Antibody variants against a DUF2693 domain-containing protein from Bacteroidales

The surface this antibody Fv covers on its target, a DUF2693 domain-containing protein from Bacteroidales, runs along a strand, through a loop and onto a helix. Acidic and basic side chains crowd the strand and loop, while the helix presents a more aromatic and aliphatic face. The complexes described here are computed models, and every binding outcome is a prediction drawn from them rather than a measurement.

Target: MKKQVTVTKENREFLEKAFKVSSVMIWKALTFESDTDLARRIRKLAVERGGIEMCFCPVLETMHDSDGYMRQYLPNGVMLEFNKNDGNGSVFFKGKEVRHYDQVMVSEIKFIQGWAMTLK

Starting antibody: VH: EVQLVESGGGLVQPGRSLRLSCTASGFTLSKYQMSWVRQAPGKGLEWVAEITRSKRNAHTEYAESVKGRFTISRDDSKSIVYLQMNSLRTEDTALYYCTRDTRSRVRDDGYLGFSMDVWGKGTTVTVSS VL: DIQMTQSPSSVSASVGDRVTITCRASQSIYYYLNWYQQKPGKAPKLLIYAADNLASGVPSRFSGSGSGTDFTLTISSLQPEDFASYFCQQDLDLSWTFGGGTKVEME

Structure prediction before any mutation:
Amino acid sequence: MKKQVTVTKENREFLEKAFKVSSVMIWKALTFESDTDLARRIRKLAVERGGIEMCFCPVLETMHDSDGYMRQYLPNGVMLEFNKNDGNGSVFFKGKEVRHYDQVMVSEIKFIQGWAMTLK
Amino acid sequence: EVQLVESGGGLVQPGRSLRLSCTASGFTLSKYQMSWVRQAPGKGLEWVAEITRSKRNAHTEYAESVKGRFTISRDDSKSIVYLQMNSLRTEDTALYYCTRDTRSRVRDDGYLGFSMDVWGKGTTVTVSS
Amino acid sequence: DIQMTQSPSSVSASVGDRVTITCRASQSIYYYLNWYQQKPGKAPKLLIYAADNLASGVPSRFSGSGSGTDFTLTISSLQPEDFASYFCQQDLDLSWTFGGGTKVEME
């Protein structure tokens, strides 16, 4: 099981400036590849600024084909679900389906992901 | 013909309740997110509430000005959307529109936003002593 | 909530004039912005979606521009049927908001 603290690009850049460290060091802290005092402080501030600690099952880390559905869990707690049988897509946030899309084209998935990442 | 017809408006006293209905025809209601939008006399538009399409866990969202007092619901088998308005205040006086909310596709790049592409003619709610 | 500030609140114009209406969001809404036209006594009508895309049946004299926080609706040559109120509306978050409106009226 892999963990990470997910942040926006804006907040990642803020963390780099606030701690005066490289983007690689921020990445190592946020992905739990480092567990120094500095890395813990970076993760703490990231969460305070709206970052979300995620625990990913490797089977569900990416878009997964299961039971005729493809599902993806996003860092902000959104779950995307695409029904392969009818081509429809759903965005779930806080246990509710906040948006639904009929006949989702592959080219549209990145836009659904991008919008869904704006939910807070 | 795609059409939305609101009903149930009227004159009521502050503190009372009223339920508005929005009857949809010419399209399958269960395929669409729906909203209520209001317009006070001589004023602009204020979005009031939305209800998503979902057979499992539909989301409802409300403007802060009505949260806790208004409830949006839908009966897809009857093609009706409701707005239950409780604890009415004089500032709730407005023309209430029902809207169909639809996915807006931008050609070529797949952009997916939502817009209110069908509006009813509205039903008037007047809250006064 | 995302506040939408629209200006001017009204404009007096003549047929043939170029009319420009602006809309500012309190935070970046990327291009999640719609424009609506409301003629007196009528329900609003969708005019532009995704900041710069004309809705079906909307004449080419209407155009939208902008992204982020600053948006513009332009009527290149005002026609008699364009005297109306115009509203911007953001659809980025789940709680939608409208601008205060701009009334375009005959000079």
């Amino acid at each position: 099981m892999k963990k990470q603290v997910t942040v926006t690009k804006e907040n990642r850049e803020f963390l780099e400036k606030a701690f005066k460290v490289s983007s690689v060091m921020i990445w190592k802290a946020l992905t739990f590849e480092s567990d120094t005092d500095l890395a813990r402080r970076i993760r703490k501030l990231a969460v305070e600024r709206g970052g979300i600690e995620m625990c990913f099952c490797p089977v569900l880390e990416t878009m997964h084909d299961s039971d005729g559905y493809m599902r993806q869990y996003l860092p902000n707690g959104v779950m995307l679900e695409f029904n392969k049988n009818d081509g429809n897509g759903s965005v779930f946030f806080k246990g509710k389906e906040v948006r639904h899309y009929d006949q989702v084209m592959v080219s549209e998935i990145k836009f659904i992901q991008g919008w869904a990442m704006t939910l807070k | 013909e795609v059409q939305l017809v609101e009903s149930g408006g009227g004159l009521v006293q502050p503190g009372r309740s009223l339920r508005l209905s929005c009857t949809a025809s010419g399209f399958t209601l269960s395929k669409y997110q729906m909203s209520w939008v209001r317009q006070a006399p001589g004023k602009g538009l204020e979005w009031v509430a939305e209800i998503t399409r979902s057979k499992r866990n539909a989301h409802t969202e409300y403007a802060e000005s009505v949260k806790g007092r208004f409830t949006i619901s839908r009966d897809d088998s009857k093609s009706i959307v409701y707005l239950q308005m409780n604890s009415l205040r004089t500032e709730d006086t407005a023309l209430y529109y029902c809207t169909r909310d639809t996915r807006s596709r931008v050609r070529d790049d797949g952009y997916l936003g939502f817009s209110m592409d069908v509006w009813g003619k509205g039903t008037t709610v007047t809250v006064s002593s | 909530d995302i506040q939408m500030t629209q200006s001017p609140s009204s404009v007096s114009a003549s047929v043939g004039d170029r009319v420009t209406i602006t809309c500012r969001a309190s935070q970046s809404i990327y291009y999640y912005l719609n424009w609506y036209q409301q003629k007196p006594g009528k329900a609003p009508k969708l005019l532009i979606y995704a900041a710069d895309n004309l809705a079906s049946g909307v004449p080419s004299r209407f155009s939208g521009s902008g992204s982020g926080t600053d948006f513009t609706l332009t009527i290149s040559s005002l026609q008699p049927e364009d005297f109306a109120s115009y509203f911007c509306q953001q659809d980025l978050d789940l709680s939608w908001t409208f601008g205060g409106g701009t009334k375009v009226e005959m000079e």

Residues are numbered sequentially along each chain, not by an antibody convention. Each variant is built on and compared with the current lead, initially the starting antibody.

1. Heavy-chain Arg56→Glu reverses the charge of a CDR-H2 residue that forms a salt bridge with target Glu81. Under this change, predicted affinity goes down sharply. The antibody has no reliable placement, so new contacts cannot be read. The likely trouble is that two carboxylates would face each other where there was an ion pair.

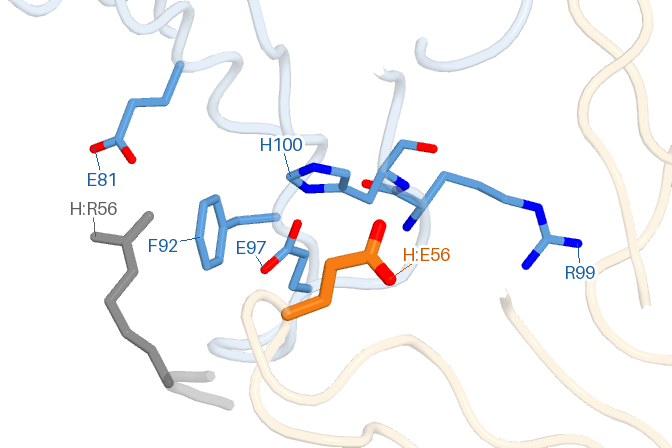
Heavy-chain Arg56→Glu on the lead's pose, with the old side chain gray, the new one orange, and target residues including Glu81 and Phe92 blue. In every panel, a dashed line is a polar contact in that particular model; some don't hold up in repeat predictions, and the text doesn't count them.

2. Heavy-chain Arg56→Leu replaces the same partner of target Glu81 with a neutral, hydrophobic side chain. Our model suggests that this greatly hinders recognition, and again the pose is uncertain. Since leucine brings no negative charge, repulsion cannot explain both variants; their common feature, and the probable cause, is the missing arginine and its salt bridge.

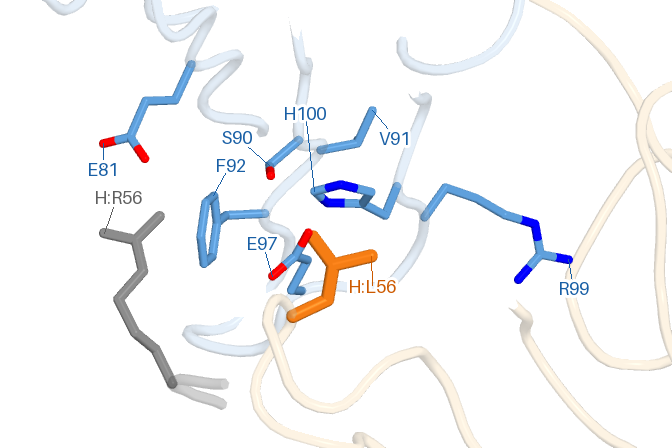
Heavy-chain Arg56→Leu on the lead's pose, near target Glu81, Phe92 and Glu97.

3. Light-chain Asp93→Tyr puts an aromatic ring in CDR-L3, where the aspartate only grazes target Arg99. Binding drops, per the model, and no dependable complex emerges. So faint a contact explains little, though the aspartate might contribute longer-range attraction or help shape the loop.

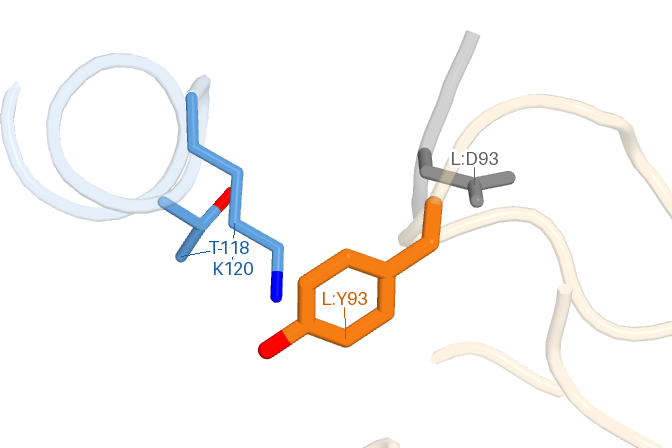
Light-chain Asp93→Tyr on the lead's pose, with target Thr118 and Lys120.

4. Heavy-chain Asn57→Trp enlarges a CDR-H2 residue that lies against target Lys96 and makes a main-chain hydrogen bond to the backbone of target Glu97. Here predicted binding goes down, leaving the binding mode unresolved. Backbone pairing needs a close approach, which a bulky indole may obstruct.

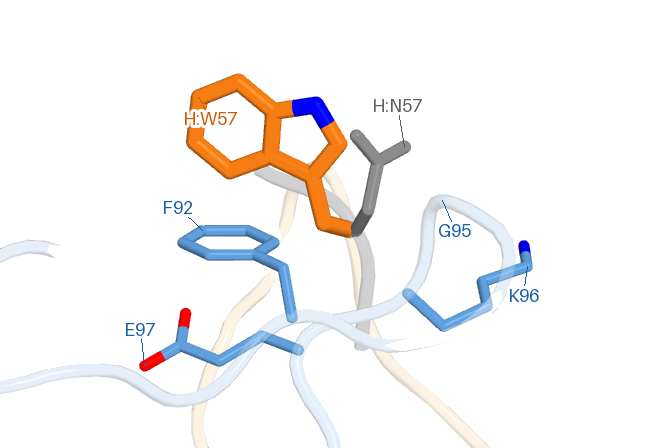
Heavy-chain Asn57→Trp on the lead's pose, beside target Gly95, Lys96 and Glu97.

5. Light-chain Leu92→Tyr alters a CDR-L3 residue that rests on target Thr118 and hydrogen-bonds through its backbone to target Trp115. The prediction is a probable impairment. There is no trustworthy pose to inspect, but the longer, stiffer side chain may not fit against the helix without displacing that backbone bond.

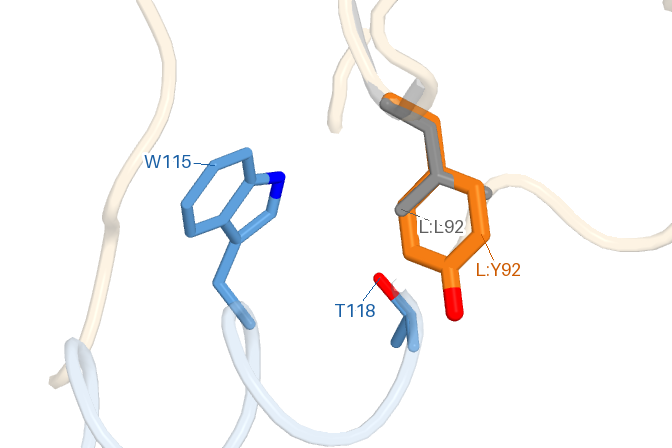
Light-chain Leu92→Tyr on the lead's pose, with target Trp115 and Thr118.

6. Heavy-chain Ser54→Arg places a long cation in CDR-H2, where the serine touches and hydrogen-bonds to target Glu97. With this change, computed affinity falls. The arginine finds no stable partner, and its neighbors rearrange: heavy-chain Lys55 gains a salt bridge to target Glu81, while heavy-chain Arg53 loses its bridge to target Asp102. Serine's short reach seems to suit this spot better than a complementary charge does.

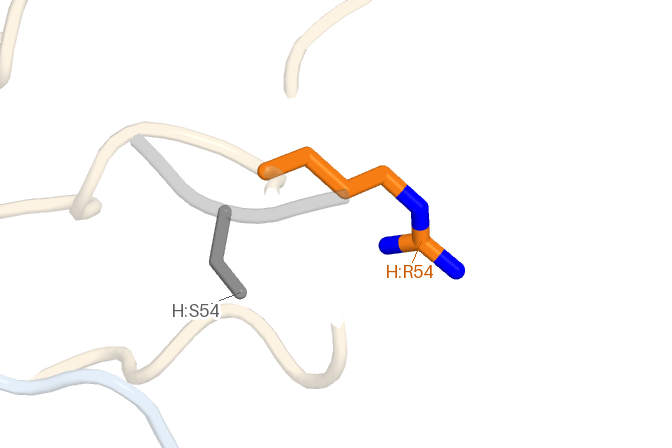
Heavy-chain Ser54→Arg with the lead laid onto the variant's pose and no target residue close enough to draw.

7. Light-chain Leu94→Trp adds bulk to a CDR-L3 residue nestled among target Val98, Trp115 and Leu119. The model suggests that recognition suffers badly, and it cannot place the antibody with confidence. Leucine probably fills this hydrophobic patch between strand and helix already, leaving too little room for a fused ring system.

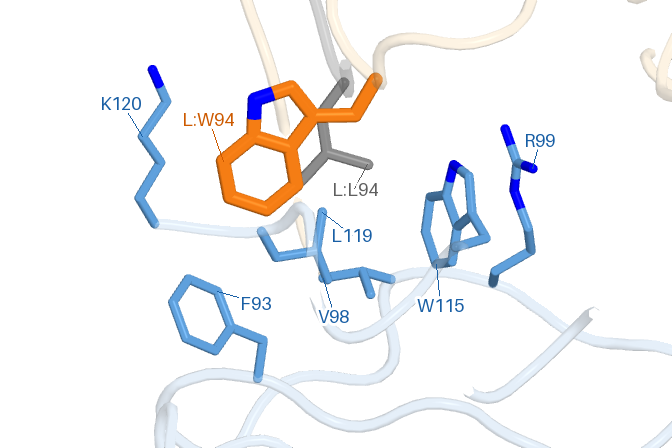
Light-chain Leu94→Trp with target Val98, Trp115 and Leu119.

8. Light-chain Asp91→Pro changes a CDR-L3 residue that just brushes target Trp115. Modeled binding drops steeply, with no well-defined pose. The direct contact hardly accounts for this. Proline restricts the backbone and removes an amide hydrogen, so it may distort the loop that presents light-chain Leu92 and Leu94.

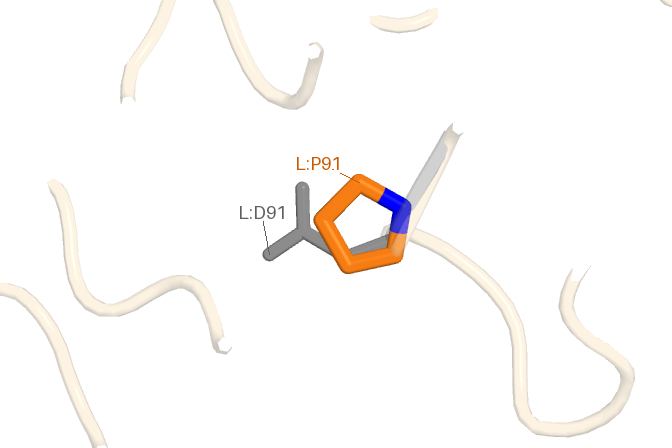
Light-chain Asp91→Pro on the lead's pose, with no target residue near enough to show.

9. Heavy-chain Arg53→Asp swaps charge at a CDR-H2 residue that lies against and hydrogen-bonds to target His100 and forms a salt bridge with target Asp102. In this case predicted binding goes far down, and the arrangement of the complex is uncertain. Aspartate is probably too short to cover the histidine, and it would bring like charges together. The starting antibody remains the current lead.

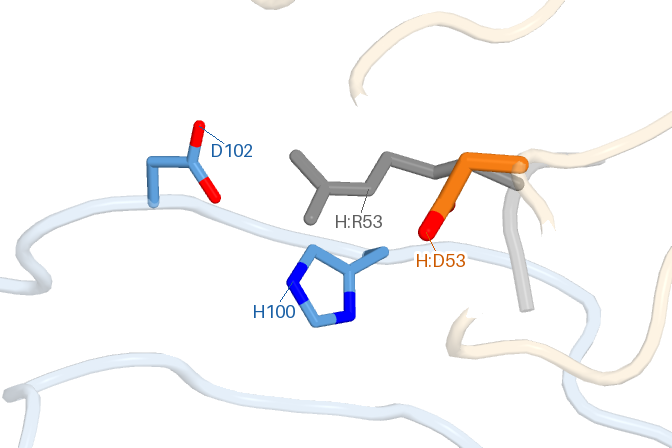
Heavy-chain Arg53→Asp on the lead's pose, with target His100 and Asp102.

10. Heavy-chain Leu112→Ile moves the branch point of a CDR-H3 side chain that sits against target Tyr101, Glu108 and Ile112. The model calls this a probable improvement, and the variant becomes the current lead. The new side chain keeps target Tyr101 and Ile112 and trades Glu108 for Phe111 and Trp115. Light-chain Tyr30 and Tyr31 also reach target Met54 and Thr6, respectively, although light-chain Asp52 comes near the like-charged target Glu10. A better hydrophobic fit, with some reseating of the Fv, may explain the gain.

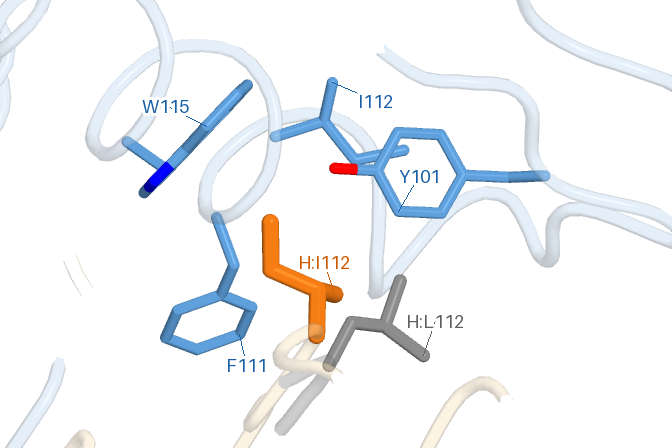
Heavy-chain Leu112→Ile in the variant's pose, with target Tyr101, Phe111, Ile112 and Trp115.

11. Heavy-chain Glu50→Asp shortens the CDR-H2 acid that forms a salt bridge with target Arg99. Under this change, predicted affinity holds about steady, and the lead is kept. The aspartate makes no lasting contact with the target, which suggests that this particular salt bridge contributes little.

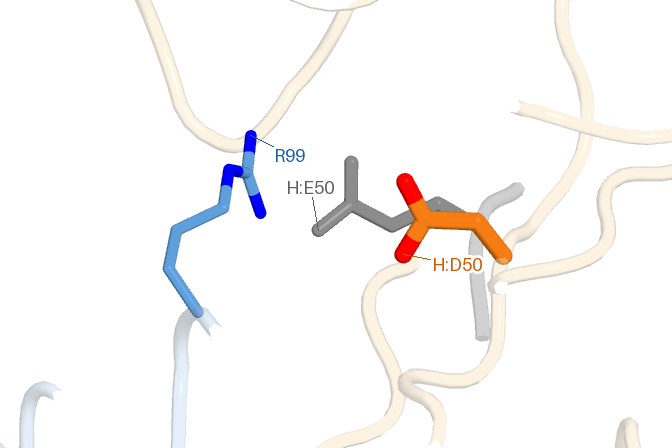
Heavy-chain Glu50→Asp with target Arg99.

12. Heavy-chain Glu50→Tyr replaces that same partner of target Arg99 with a large neutral ring. Our model suggests that this hinders recognition. Tyrosine holds no consistent contact, heavy-chain Gln33 loses its hydrogen bond to target Arg99, and light-chain Tyr30 leaves target Met54. Because aspartate gives up the bridge without evident cost, disturbance from the ring's bulk is the likelier cause.

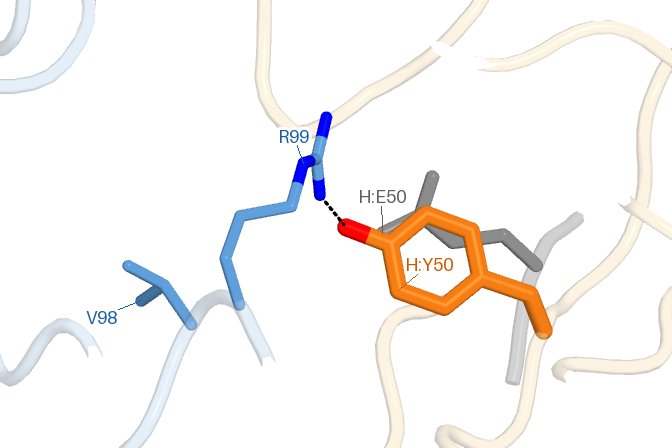
Heavy-chain Glu50→Tyr with target Val98 and Arg99.

13. Heavy-chain Arg103→Ile removes a CDR-H3 arginine that leans on target Tyr101, hydrogen-bonds to the backbone of target Asp102 and pairs with target Glu108. Binding rises, per the model, and the change joins the current lead. Isoleucine retains only the tyrosine contact. Heavy-chain Ile112 shifts from target Phe111 and Trp115 back to Glu108, light-chain Tyr31 meets target Gly50, and light-chain Tyr30 loses target Met54. The contacts alone do not explain the gain; perhaps a compact hydrophobe covers the tyrosine without the cost of desolvating a charge.

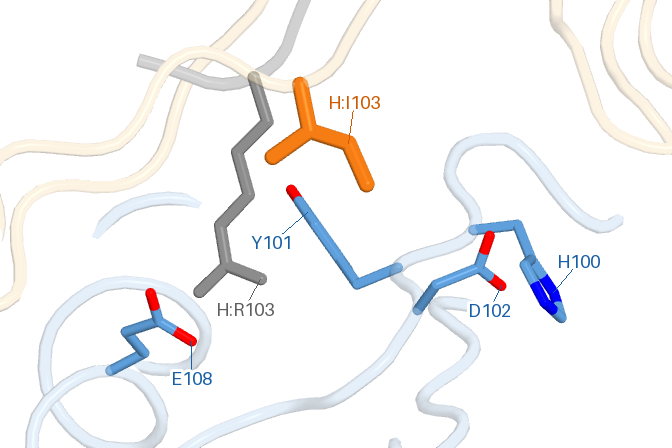
Heavy-chain Arg103→Ile with target Tyr101, Asp102 and Glu108.

14. Heavy-chain Tyr111→Arg changes a CDR-H3 residue that only skims target Glu108 and Phe111. Here predicted binding goes up, and this change is carried forward too. The arginine lies against target Ile52 and Phe111 with no salt bridge, so its length and flexibility may matter more than its charge. Light-chain Ser28 gains a hydrogen bond to target Glu53, and light-chain Tyr30 moves from target Ile52 to Lys3 and Met54, which may also help, while light-chain Tyr31 leaves target Gly50.

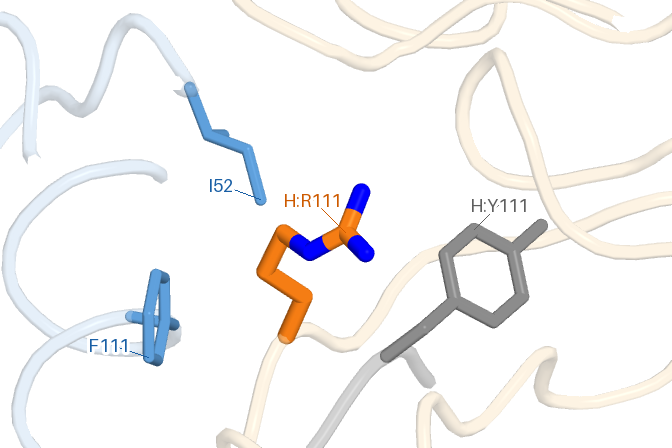
Heavy-chain Tyr111→Arg with target Ile52 and Phe111.

15. Heavy-chain Arg105→Leu removes a CDR-H3 arginine that hydrogen-bonds to the backbone of target Asp102 and Gln103 and forms a salt bridge with target Glu108. The computed result is a probable impairment, so the arginine stays. Leucine merely rests against the glutamate and can replace none of those polar bonds. With heavy-chain Arg103 already gone, that acid probably lacks a compensating charge.

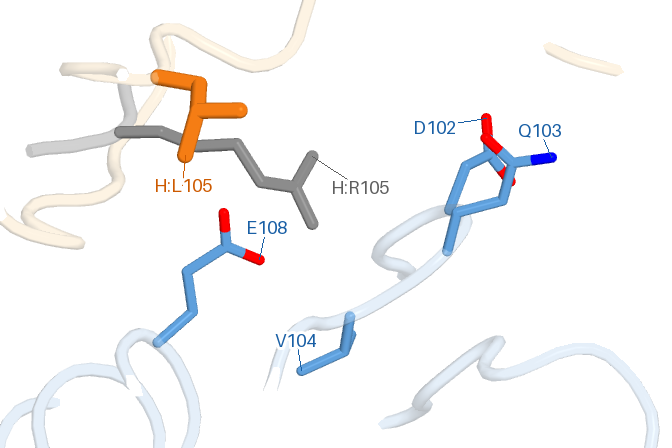
Heavy-chain Arg105→Leu with target Asp102, Gln103 and Glu108.

16. Heavy-chain Phe114→Met substitutes a flexible thioether for the CDR-H3 ring that covers target Arg99 and Tyr101. Expected affinity holds roughly level, and the change is not kept. Methionine retains only the arginine contact, and heavy-chain Gln33 and Glu50 lose their bonds to that residue as heavy-chain Ile103 moves against it. Heavy-chain Arg53 switches its salt bridge from target Asp102 to Glu97. The gains and losses plausibly cancel.

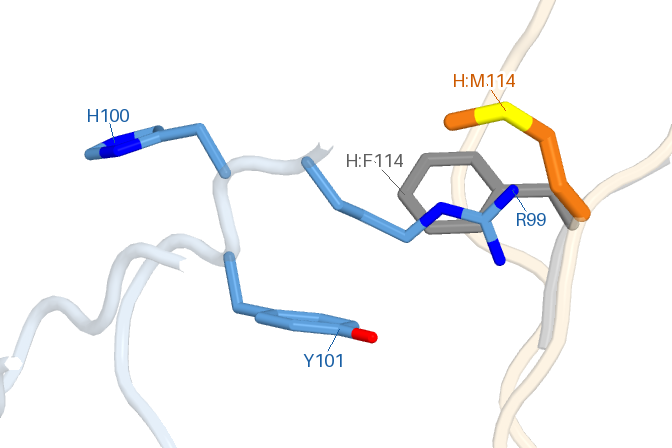
Heavy-chain Phe114→Met with target Arg99, His100 and Tyr101.

17. Heavy-chain His59→Asn trims a CDR-H2 residue lying across target Lys96 and Val98. The model suggests that recognition is essentially unaffected, and the lead stands. Asparagine keeps both contacts and adds a backbone-to-backbone hydrogen bond with target Glu97. Either medium-sized polar side chain appears to cover this part of the strand adequately.

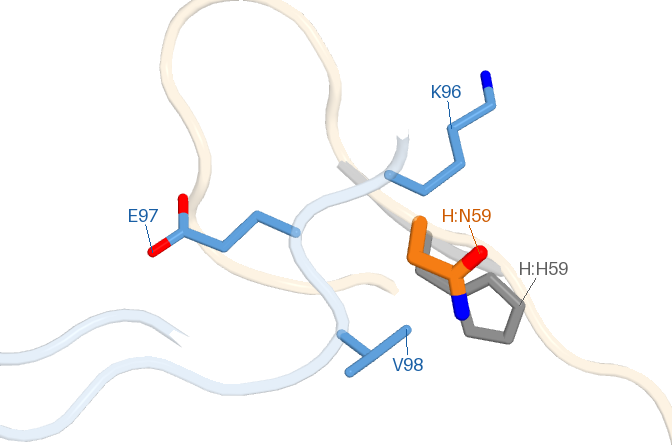
Heavy-chain His59→Asn with target Lys96, Glu97 and Val98.

The best design overall is variant 14, carrying heavy-chain Arg103→Ile + Tyr111→Arg + Leu112→Ile. It is predicted to bind far better than the starting antibody, and its interface is modeled with confidence.

Final antibody: VH: EVQLVESGGGLVQPGRSLRLSCTASGFTLSKYQMSWVRQAPGKGLEWVAEITRSKRNAHTEYAESVKGRFTISRDDSKSIVYLQMNSLRTEDTALYYCTRDTISRVRDDGRIGFSMDVWGKGTTVTVSS VL: DIQMTQSPSSVSASVGDRVTITCRASQSIYYYLNWYQQKPGKAPKLLIYAADNLASGVPSRFSGSGSGTDFTLTISSLQPEDFASYFCQQDLDLSWTFGGGTKVEME

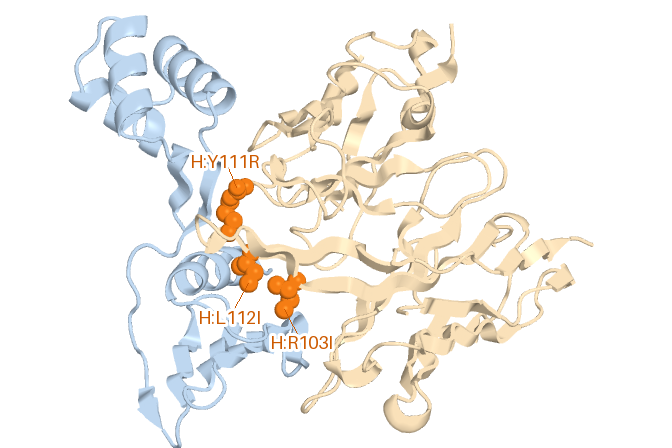
The whole final complex, with the target pale blue, the antibody pale orange and the side chains that differ from the start as orange spheres.

Along the target's strand and loop, the predictions favor well-placed polar groups. Heavy-chain Arg53, Arg56 and Arg105 pair with target Asp102, Glu81 and Glu108, respectively, the last also holding the loop's backbone. Small polar residues at heavy-chain 54 and 57 suit the close approach to the strand. There is some latitude at heavy-chain 50, 59 and 114, which accept aspartate, asparagine and methionine, respectively.

Around target Tyr101 and the helix, the predictions favor moderately sized aliphatic side chains: isoleucine at heavy-chain 103 and 112, and leucine at light-chain 92 and 94. A long arginine at heavy-chain 111 reaches target Ile52 and Phe111, while CDR-L1 covers the area around target Glu53 and Met54. They argue against acids at heavy-chain 53 or 56, leucine at heavy-chain 56 or 105, arginine at heavy-chain 54 and proline at light-chain 91, and against large aromatic rings at heavy-chain 50 or 57 or light-chain 92 to 94.